Biochemist: The surface this antibody Fv covers is mostly helical, with hydrophobic side chains among charged ones. It belongs to a type II toxin-antitoxin system RelE/ParE family toxin from Flavobacteriaceae.

The target is: MSFLMKFSNESKLDLIEANTYYLAVSQELSAKFKLDVSETIDRITMNPEHFLKRYRHIKIVFTKVFPFGVHYLVEGDTVFIQRIMHQKRLYQ

The starting Fv is: VH: QVQLVQSGAEVKKPGASVKVSCKASGYLEDDAAINWMRQAPGQGLEWMGWINIGTGITKYADKFQGRVTFTLDTSISTAYMELSRLRSDDTAVYYCAREKLLGLAFDYWGQGTLVTVSS VL: DVVMTQSPLSLPVTLGQPASISCRSSQSYSDRYSKLAIHWYLQKPGQSPQLLIYKVSKRASGVPDRFSGSGSGTDFTLKISRVEAEDVGVYYCMQSLYSPYTFGQGTKLEIK

A model of the two together, with the target as the first chain:
């Protein structure tokens, strides 16, 4: 089956921050952001080794519509979501 | 395992208010929001709104705007729904439910609280 | 508001036979979110609702594999491959993309 998944404390705070920003615009935008992240994590948990490593065994997969990178690592049968960062923060 | 335990049944007169509690008896770290639904006797489910656990921000369905208030007491892991100016057609079972952090679905529901509004 | 229309509203089924419940959304989506925030719940007699299927086709924890969900656009389906006595209750579809969140009318499944 697919891999197990766990969020770091930092990634939960990343989600709260981003979702609060989109929710201030609209409920629908907040929901679409959550769906984009959720679908990205589903792709990761189905085949976590498919994606290119970036640093210290961390892999990054970008959301399809919103400008976020999902940073994760794999140990055993579990995907550990480390960060969910805006693309602009990656290049700054 | 998360369980949501609601306060007991209430009987109210028209014009009164009711406050229903919803206590989480488990770890809430992954919760994004507590949602409130109601179900009139023999009827389907109706969404009333949500309260975000992390921020305290609320969203109310337009039908209930101005009559409903959601609050949190995080010190006792309890959410509250207060509905004012009760009418007989507010007679229903009221449910709280946990929305998953990214789930957009309600994975744990309280047992329900019957509120009866009669003169 | 998004209207979720279920069919049938009453579904008598012979034990061990398949069952199928339809849910149609009043909103049609042609973007990458074709898998809408469409979820299915079962309310067994005398109980609160429980999550069965989320994100169109994903089974919630502990849900048997005889339950499956599918759909796209405006049309969504819940299937039970072999109905068991414990499947009796009212099935609701729900959308959680647009406010207000809306449920279908419910489909009451009964054993003949």
């Amino acid at each position: 089956m697919s891999f197990l998944m766990k969020f770091s404390n930092e990634s939960k705070l990343d989600l709260i921050e981003a979702n609060t920003y989109y929710l201030a615009v609209s409920q629908e935008l907040s929901a679409k952001f959550k769906l984009d992240v959720s679908e990205t994590i589903d792709r990761i948990t189905m085949n976590p080794e498919h994606f290119l490593k970036r640093y210290r065994h961390i892999k990054i997969v970008f959301t399809k519509v919103f400008p976020f990178g999902v940073h994760y690592l794999v140990e055993g049968d579990t995907v550990f979501i480390q960060r969910i960062m805006h693309q602009k923060r990656l290049y700054q | 395992q998360v369980q949501l335990v609601q306060s007991g049944a209430e009987v109210k007169k028209p014009g009164a208010s009711v406050k229903v509690s919803c206590k989480a008896s488990g770890y809430l770290e992954d919760d994004a929001a507590i949602n409130w639904m109601r179900q009139a006797p023999g009827q389907g489910l109706e969404w009333m709104g949500w309260i975000n656990i992390g921020t305290g921000i609320t969203k109310y369905a337009d039908k209930f705007q101005g009559r409903v208030t959601f609050t949190l007491d995080t010190s006792i892991s309890t959410a509250y729904m207060e509905l004012s100016r009760l009418r007989s057609d507010d007679t229903a079972v009221y449910y709280c439910a946990r929305e998953k952090l990214l789930g957009l679905a309600f994975d744990y529901w309280g047992q329900g609280t019957l509120v009866t509004v009669s003169s | 508001d998004v209207v979720m229309t279920q069919s049938p509203l009453s579904l008598p089924v012979t034990l061990g036979q398949p069952a199928s419940i339809s849910c149609r959304s009043s909103q049609s989506y042609s973007d990458r979110y074709s898998k809408l925030a469409i979820h299915w719940y079962l309310q067994k007699p005398g109980q609160s609702p429980q999550l069965l299927i989320y994100k169109v086709s994903k089974r919630a924890s502990g849900v048997p594999d005889r339950f499956s969900g599918s759909g796209s656009g405006t049309d969504f389906t819940l299937k039970i491959s072999r109905v068991e006595a414990e499947d009796v209750g009212v099935y609701y579809c729900m959308q959680s993309l647009y406010s207000p969140y809306t449920f279908g009318q419910g489909t009451k499944l009964e054993i003949k």

How should I read the variants?

Structural biologist: Every structure is a model, and every effect on binding is predicted from those models rather than measured. Numbering is sequential along each chain, and antibody residues are marked heavy-chain or light-chain.

Biochemist: What happens with D to L at heavy-chain position 30 and Y to N at light-chain position 101?

Structural biologist: Computed binding goes up, and this becomes the working design. Heavy-chain L30 grazes target I16 where aspartate grazed K12, and light-chain N101 keeps the hydrogen bond to target Q27. Elsewhere, light-chain D31 gains a salt bridge to target K32. Neither replacement can take sole credit.

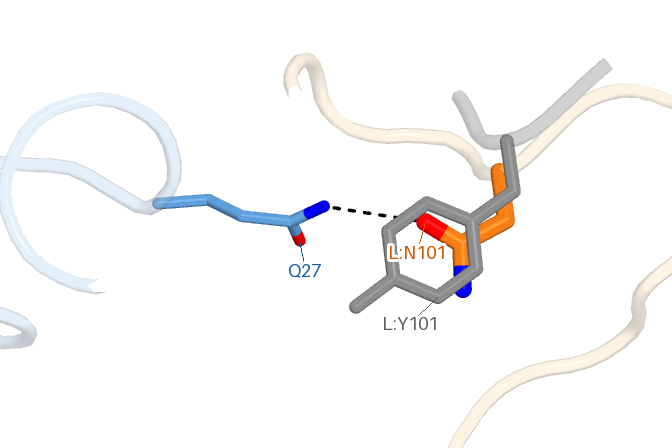
Y to N at light-chain position 101 beside target Q27, with the old side chain gray, the new one orange and target residues blue. Only one of the repeated predictions is pictured each time, with dashes for its possible hydrogen bonds; only those that persist from model to model count as bonds in the text.

Biochemist: And S to E at light-chain position 34, with N back to Y at light-chain 101?

Structural biologist: That variant is expected to be a weaker binder. The glutamate forms a salt bridge with target K32, which serine only brushed, but light-chain D31 loses its own. The two acids may compete for one lysine. The tyrosine still bonds to target Q27.

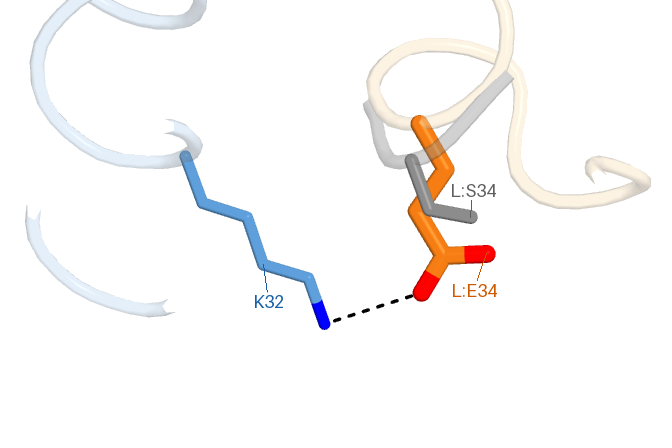
S to E at light-chain position 34, with target K32.

Biochemist: What about L to V at heavy-chain position 101 and Y to D at light-chain position 33?

Structural biologist: Computed binding goes down sharply. The valine meets target K34 instead of L15 and I16. The aspartate pairs with target K32, but sits near the like-charged E28 and gives up tyrosine's contacts with L35, D36, E39 and V65. Lost hydrophobic packing in both places is a likely cause.

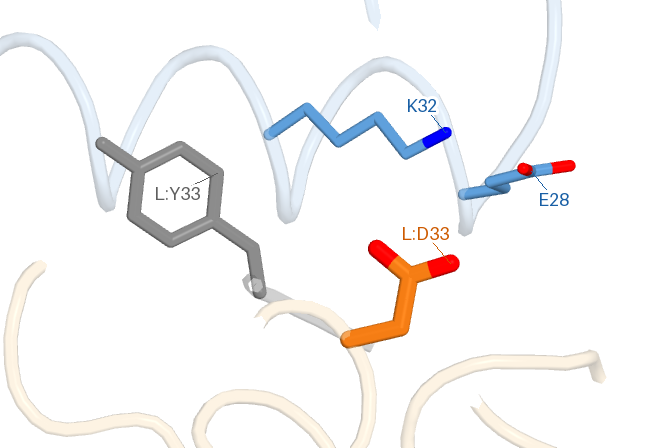
Y to D at light-chain position 33 near target E28 and K32, with the old binder overlaid on the new pose.

Biochemist: And Y to L at light-chain position 33, alone?

Structural biologist: It is predicted to be advantageous and joins the working design. This CDR-L1 leucine lies against target K32, L35, D36 and V65. Tyrosine's hydrogen bond to target D36 goes, while light-chain R32 gains a salt bridge to that aspartate. A compact hydrophobe may suit the patch while freeing the acid for its neighbour.

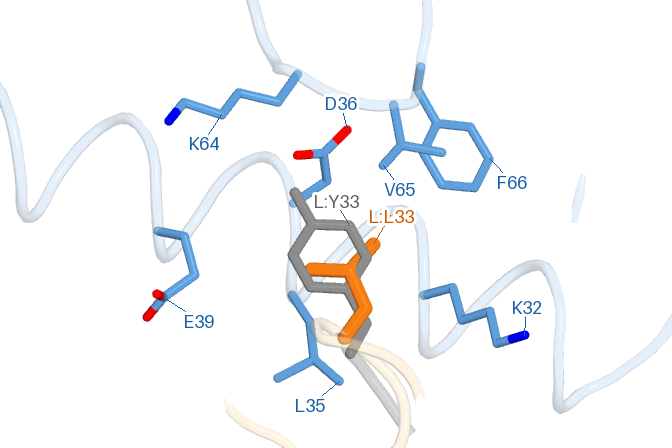
Y to L at light-chain position 33, among target K32, L35, D36 and V65.

Biochemist: How do Y to F at heavy-chain position 27 and L to T at heavy-chain 102 fare?

Structural biologist: They are predicted to be tolerated, but without a gain they aren't kept. Phenylalanine lacks the hydroxyl and loses the hydrogen bond to target K12. In CDR-H3, threonine retains target V37 and S38 but lets go of F7, L15 and K34. The contacts don't explain why this costs so little.

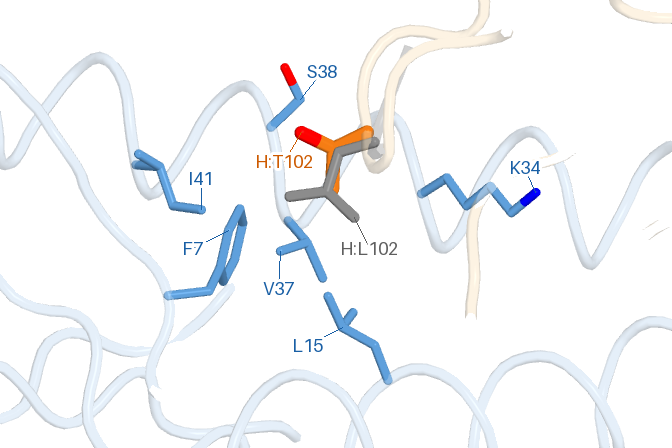
L to T at heavy-chain position 102, with target F7, L15, K34, V37 and S38.

Biochemist: What of T to P at heavy-chain position 55 with E to R at heavy-chain 99?

Structural biologist: Computed binding holds about level, so the working design stands. Proline rests on target I16, which threonine hardly reached, while arginine turns a salt bridge with target K34 into a meeting of like charges. The effects may cancel.

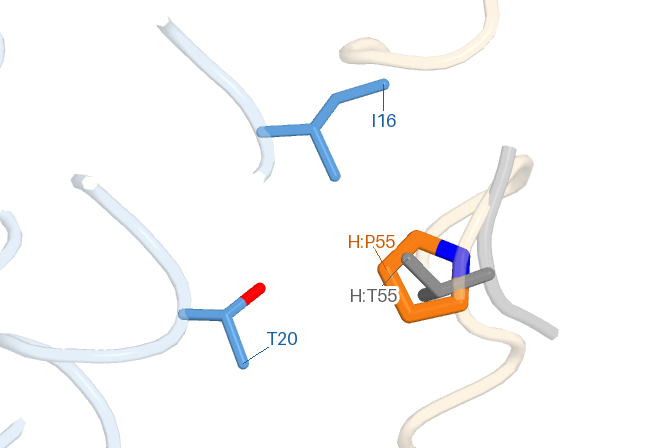
T to P at heavy-chain position 55, near target I16 and T20.

Biochemist: And Y to D at heavy-chain position 27, plus S to N at light-chain position 99?

Structural biologist: The variant is expected to bind about as well, and isn't adopted. Asparagine contacts target Q27 as serine did. The tyrosine's hydrogen bond to target K12 disappears again, suggesting it is dispensable.

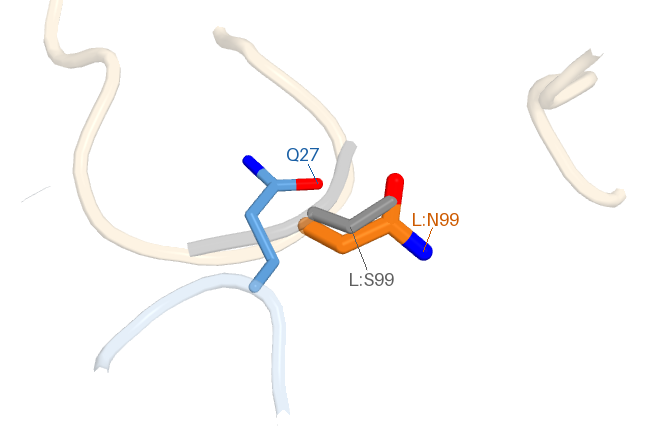
S to N at light-chain position 99, beside target Q27.

Biochemist: What does I to L at heavy-chain position 57 do?

Structural biologist: Computed binding is essentially unchanged, and isoleucine stays. Neither side chain makes lasting contact with the target from this CDR-H2 position.

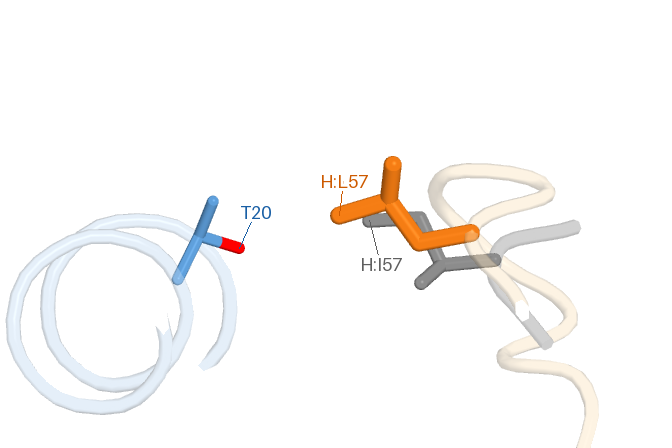
I to L at heavy-chain position 57, with target T20.

Biochemist: How about L to H at light-chain position 33 and S to W at light-chain 99?

Structural biologist: The pair is predicted to be tolerated, though it isn't carried forward. Histidine keeps leucine's packing against target L35 and V65 and hydrogen-bonds to D36, and tryptophan adds target L23 to the Q27 contact. Salt bridges to target K12 and D36 vanish elsewhere, perhaps offsetting those additions.

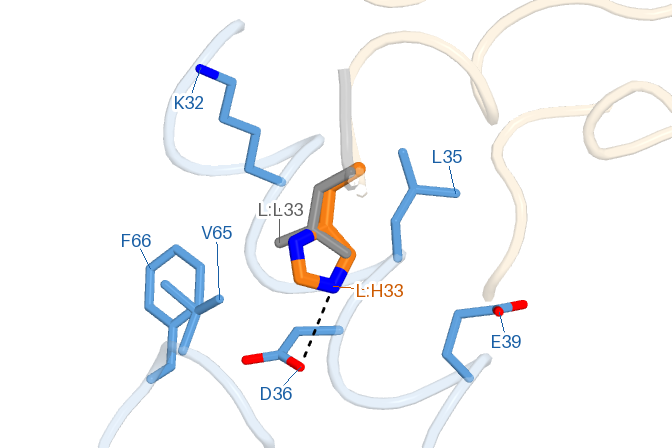
L to H at light-chain position 33, among target L35, D36 and V65.

Biochemist: And S to Y at light-chain position 34?

Structural biologist: This replacement is predicted to be damaging. Serine's hydrogen bond to target K32 gives way to packing, and salt bridges to target K12 and D36 are lost. A small polar group probably fits here better than a bulky ring.

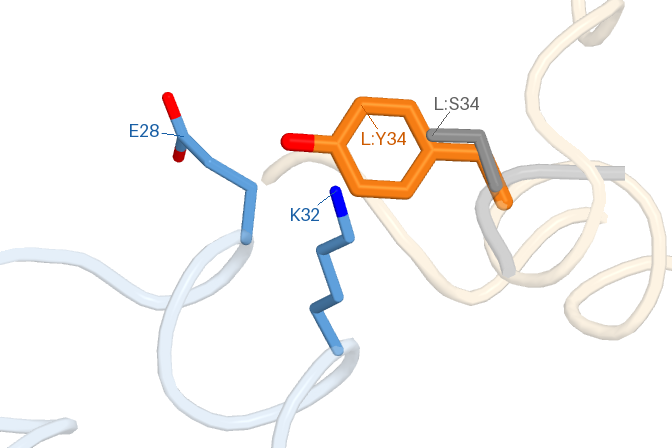
S to Y at light-chain position 34, near target E28 and K32.

Biochemist: What comes of L to I at heavy-chain position 30 with S to T at light-chain position 96?

Structural biologist: This is expected to be a stronger binder, and both enter the working design. In CDR-H1, isoleucine settles against target K12 and I16, where leucine had no stable contact. Threonine preserves a backbone hydrogen bond with target Q27, and light-chain L97 gains one with target E28. Beta-branching may steady either loop, but the contributions aren't separated.

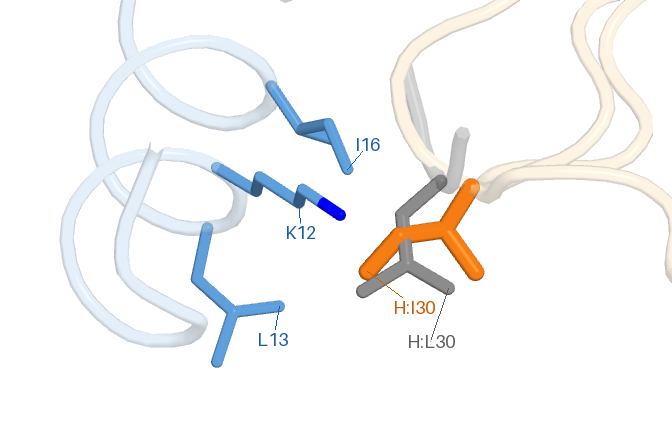
L to I at heavy-chain position 30, with target K12, L13 and I16.

Biochemist: What about N to L at heavy-chain position 52 and N to Y at light-chain position 101?

Structural biologist: Computed binding hardly moves, so neither is kept. Heavy-chain position 52 skims target N19 and L23 either way. Tyrosine loses asparagine's hydrogen bond to target Q27, and the backbone bonds to Q27 and E28 also go, so these seem inessential.

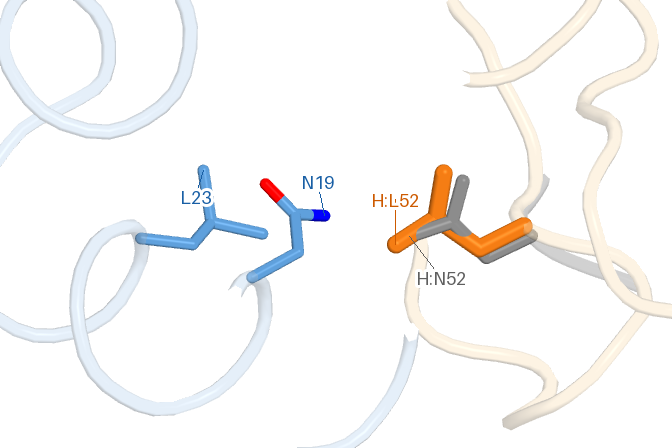
N to L at heavy-chain position 52, near target N19 and L23.

Biochemist: And D to E at heavy-chain position 31, with Y to L at light-chain position 98?

Structural biologist: Together they are predicted to be tolerated, leaving the working design as it is. The longer glutamate reaches target I16 as well as K12, and leucine takes over tyrosine's contact with target E28. CDR-H3 trades some contacts for others.

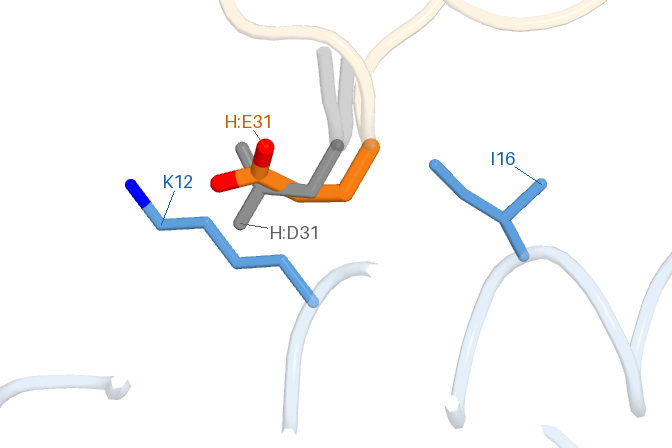
D to E at heavy-chain position 31, beside target K12 and I16.

Biochemist: How do W to I at heavy-chain position 50 and Y to V at light-chain position 98 compare?

Structural biologist: Expected binding is about the same, and neither is adopted. Isoleucine loses tryptophan's contact with target L23, while valine still meets target E28. Neither site appears to require an aromatic ring.

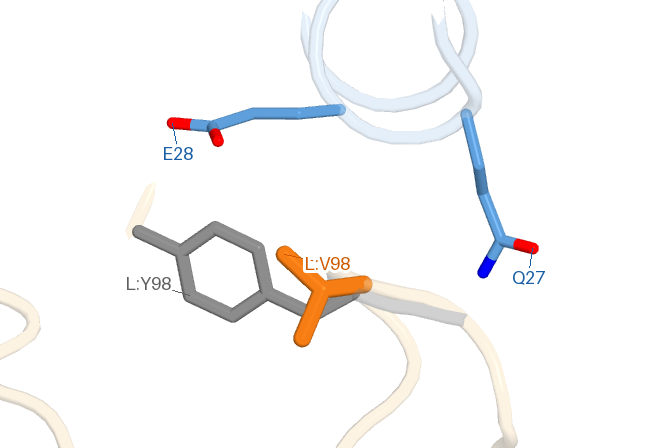
Y to V at light-chain position 98, with target Q27 and E28.

Biochemist: What happens with G to W at heavy-chain position 54 and L to Y at light-chain position 97?

Structural biologist: Computed binding goes down. Tryptophan covers target L13 and I16, where glycine made scant contact, and tyrosine adds target A31 to E28 and K32. However, CDR-L3 loses its backbone bonds to target Q27 and E28. That loss is tolerated in another variant, so poorly accommodated bulk at either site may matter more.

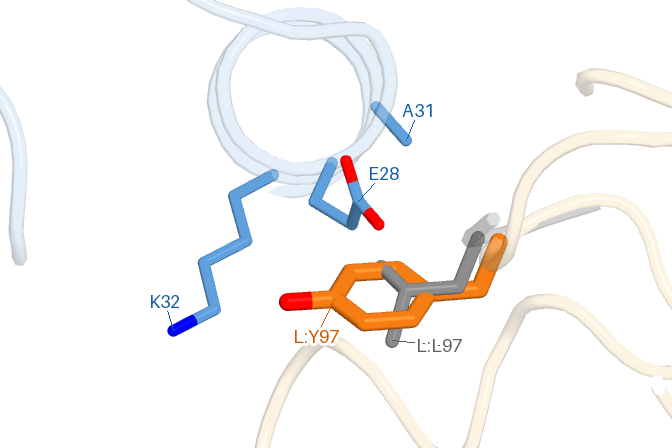
L to Y at light-chain position 97, among target E28, A31 and K32.

Biochemist: And L to M at light-chain position 33, with L to H at light-chain 97?

Structural biologist: The result is expected to be a much weaker binder. Methionine keeps target K32, L35 and D36 but misses V65. Histidine only grazes target E28 and K32, which leucine packed against. A polar ring may fit their aliphatic stretches poorly, though either replacement could be responsible.

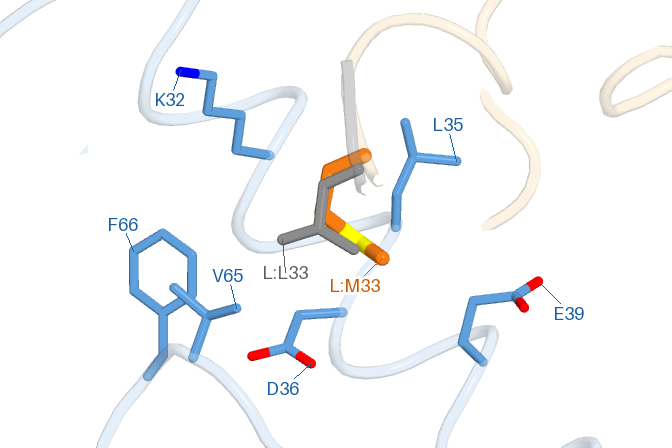
L to M at light-chain position 33, with target K32, L35, D36 and V65.

Biochemist: What about T to S at light-chain position 96 and N to Q at light-chain 101?

Structural biologist: Computed binding stays roughly level, so the working design remains. Serine keeps the backbone bond to target Q27, while glutamine loses asparagine's hydrogen bond to it. Threonine's extra methyl group seems optional.

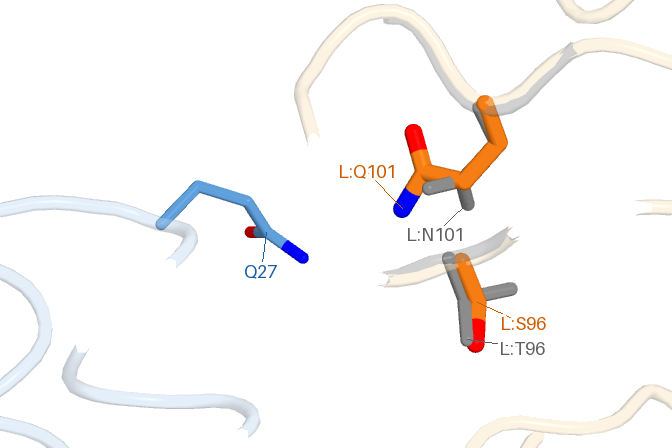
T to S at light-chain position 96 and N to Q at light-chain 101, beside target Q27.

Biochemist: Which design comes out best overall?

Structural biologist: The one with heavy-chain I30 and light-chain L33, T96 and N101. It is expected to be a far stronger binder than the start, and its interface is modelled with confidence.

Its sequence is: VH: QVQLVQSGAEVKKPGASVKVSCKASGYLEIDAAINWMRQAPGQGLEWMGWINIGTGITKYADKFQGRVTFTLDTSISTAYMELSRLRSDDTAVYYCAREKLLGLAFDYWGQGTLVTVSS VL: DVVMTQSPLSLPVTLGQPASISCRSSQSYSDRLSKLAIHWYLQKPGQSPQLLIYKVSKRASGVPDRFSGSGSGTDFTLKISRVEAEDVGVYYCMQTLYSPNTFGQGTKLEIK

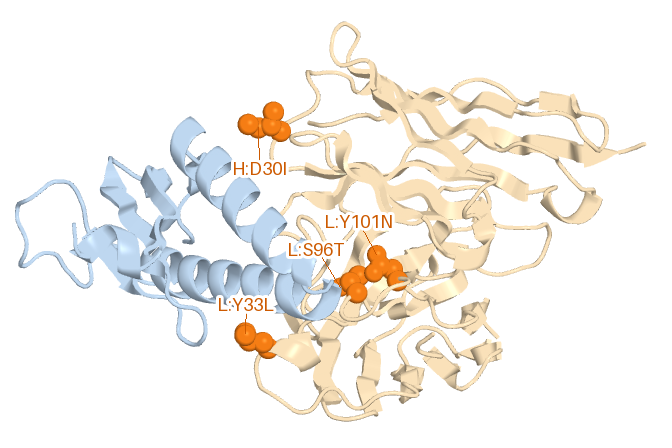
The whole final complex, with the target pale blue, the binder pale orange and side chains that differ from the start as orange spheres.

Biochemist: So what does this target want from a binder?

Structural biologist: The predictions favor medium-sized hydrophobes along its helices. The clearest case is light-chain L33 on target L35 and V65. Paired replacements also support light-chain L97 on target E28 and K32, heavy-chain I30 on target K12 and I16, and heavy-chain L101 on target L15 and I16. Polar partners surround these: light-chain D31 and S34 hold target K32, and light-chain K55 pairs with target E39 and D42.

The predictions disfavor tyrosine at light-chain position 34. Less certainly, since each comes with another replacement, they warn against acids at light-chain 33 or 34, methionine at light-chain 33, rings at light-chain 97, tryptophan at heavy-chain 54 and valine at heavy-chain 101. A new contact is best judged by what it displaces.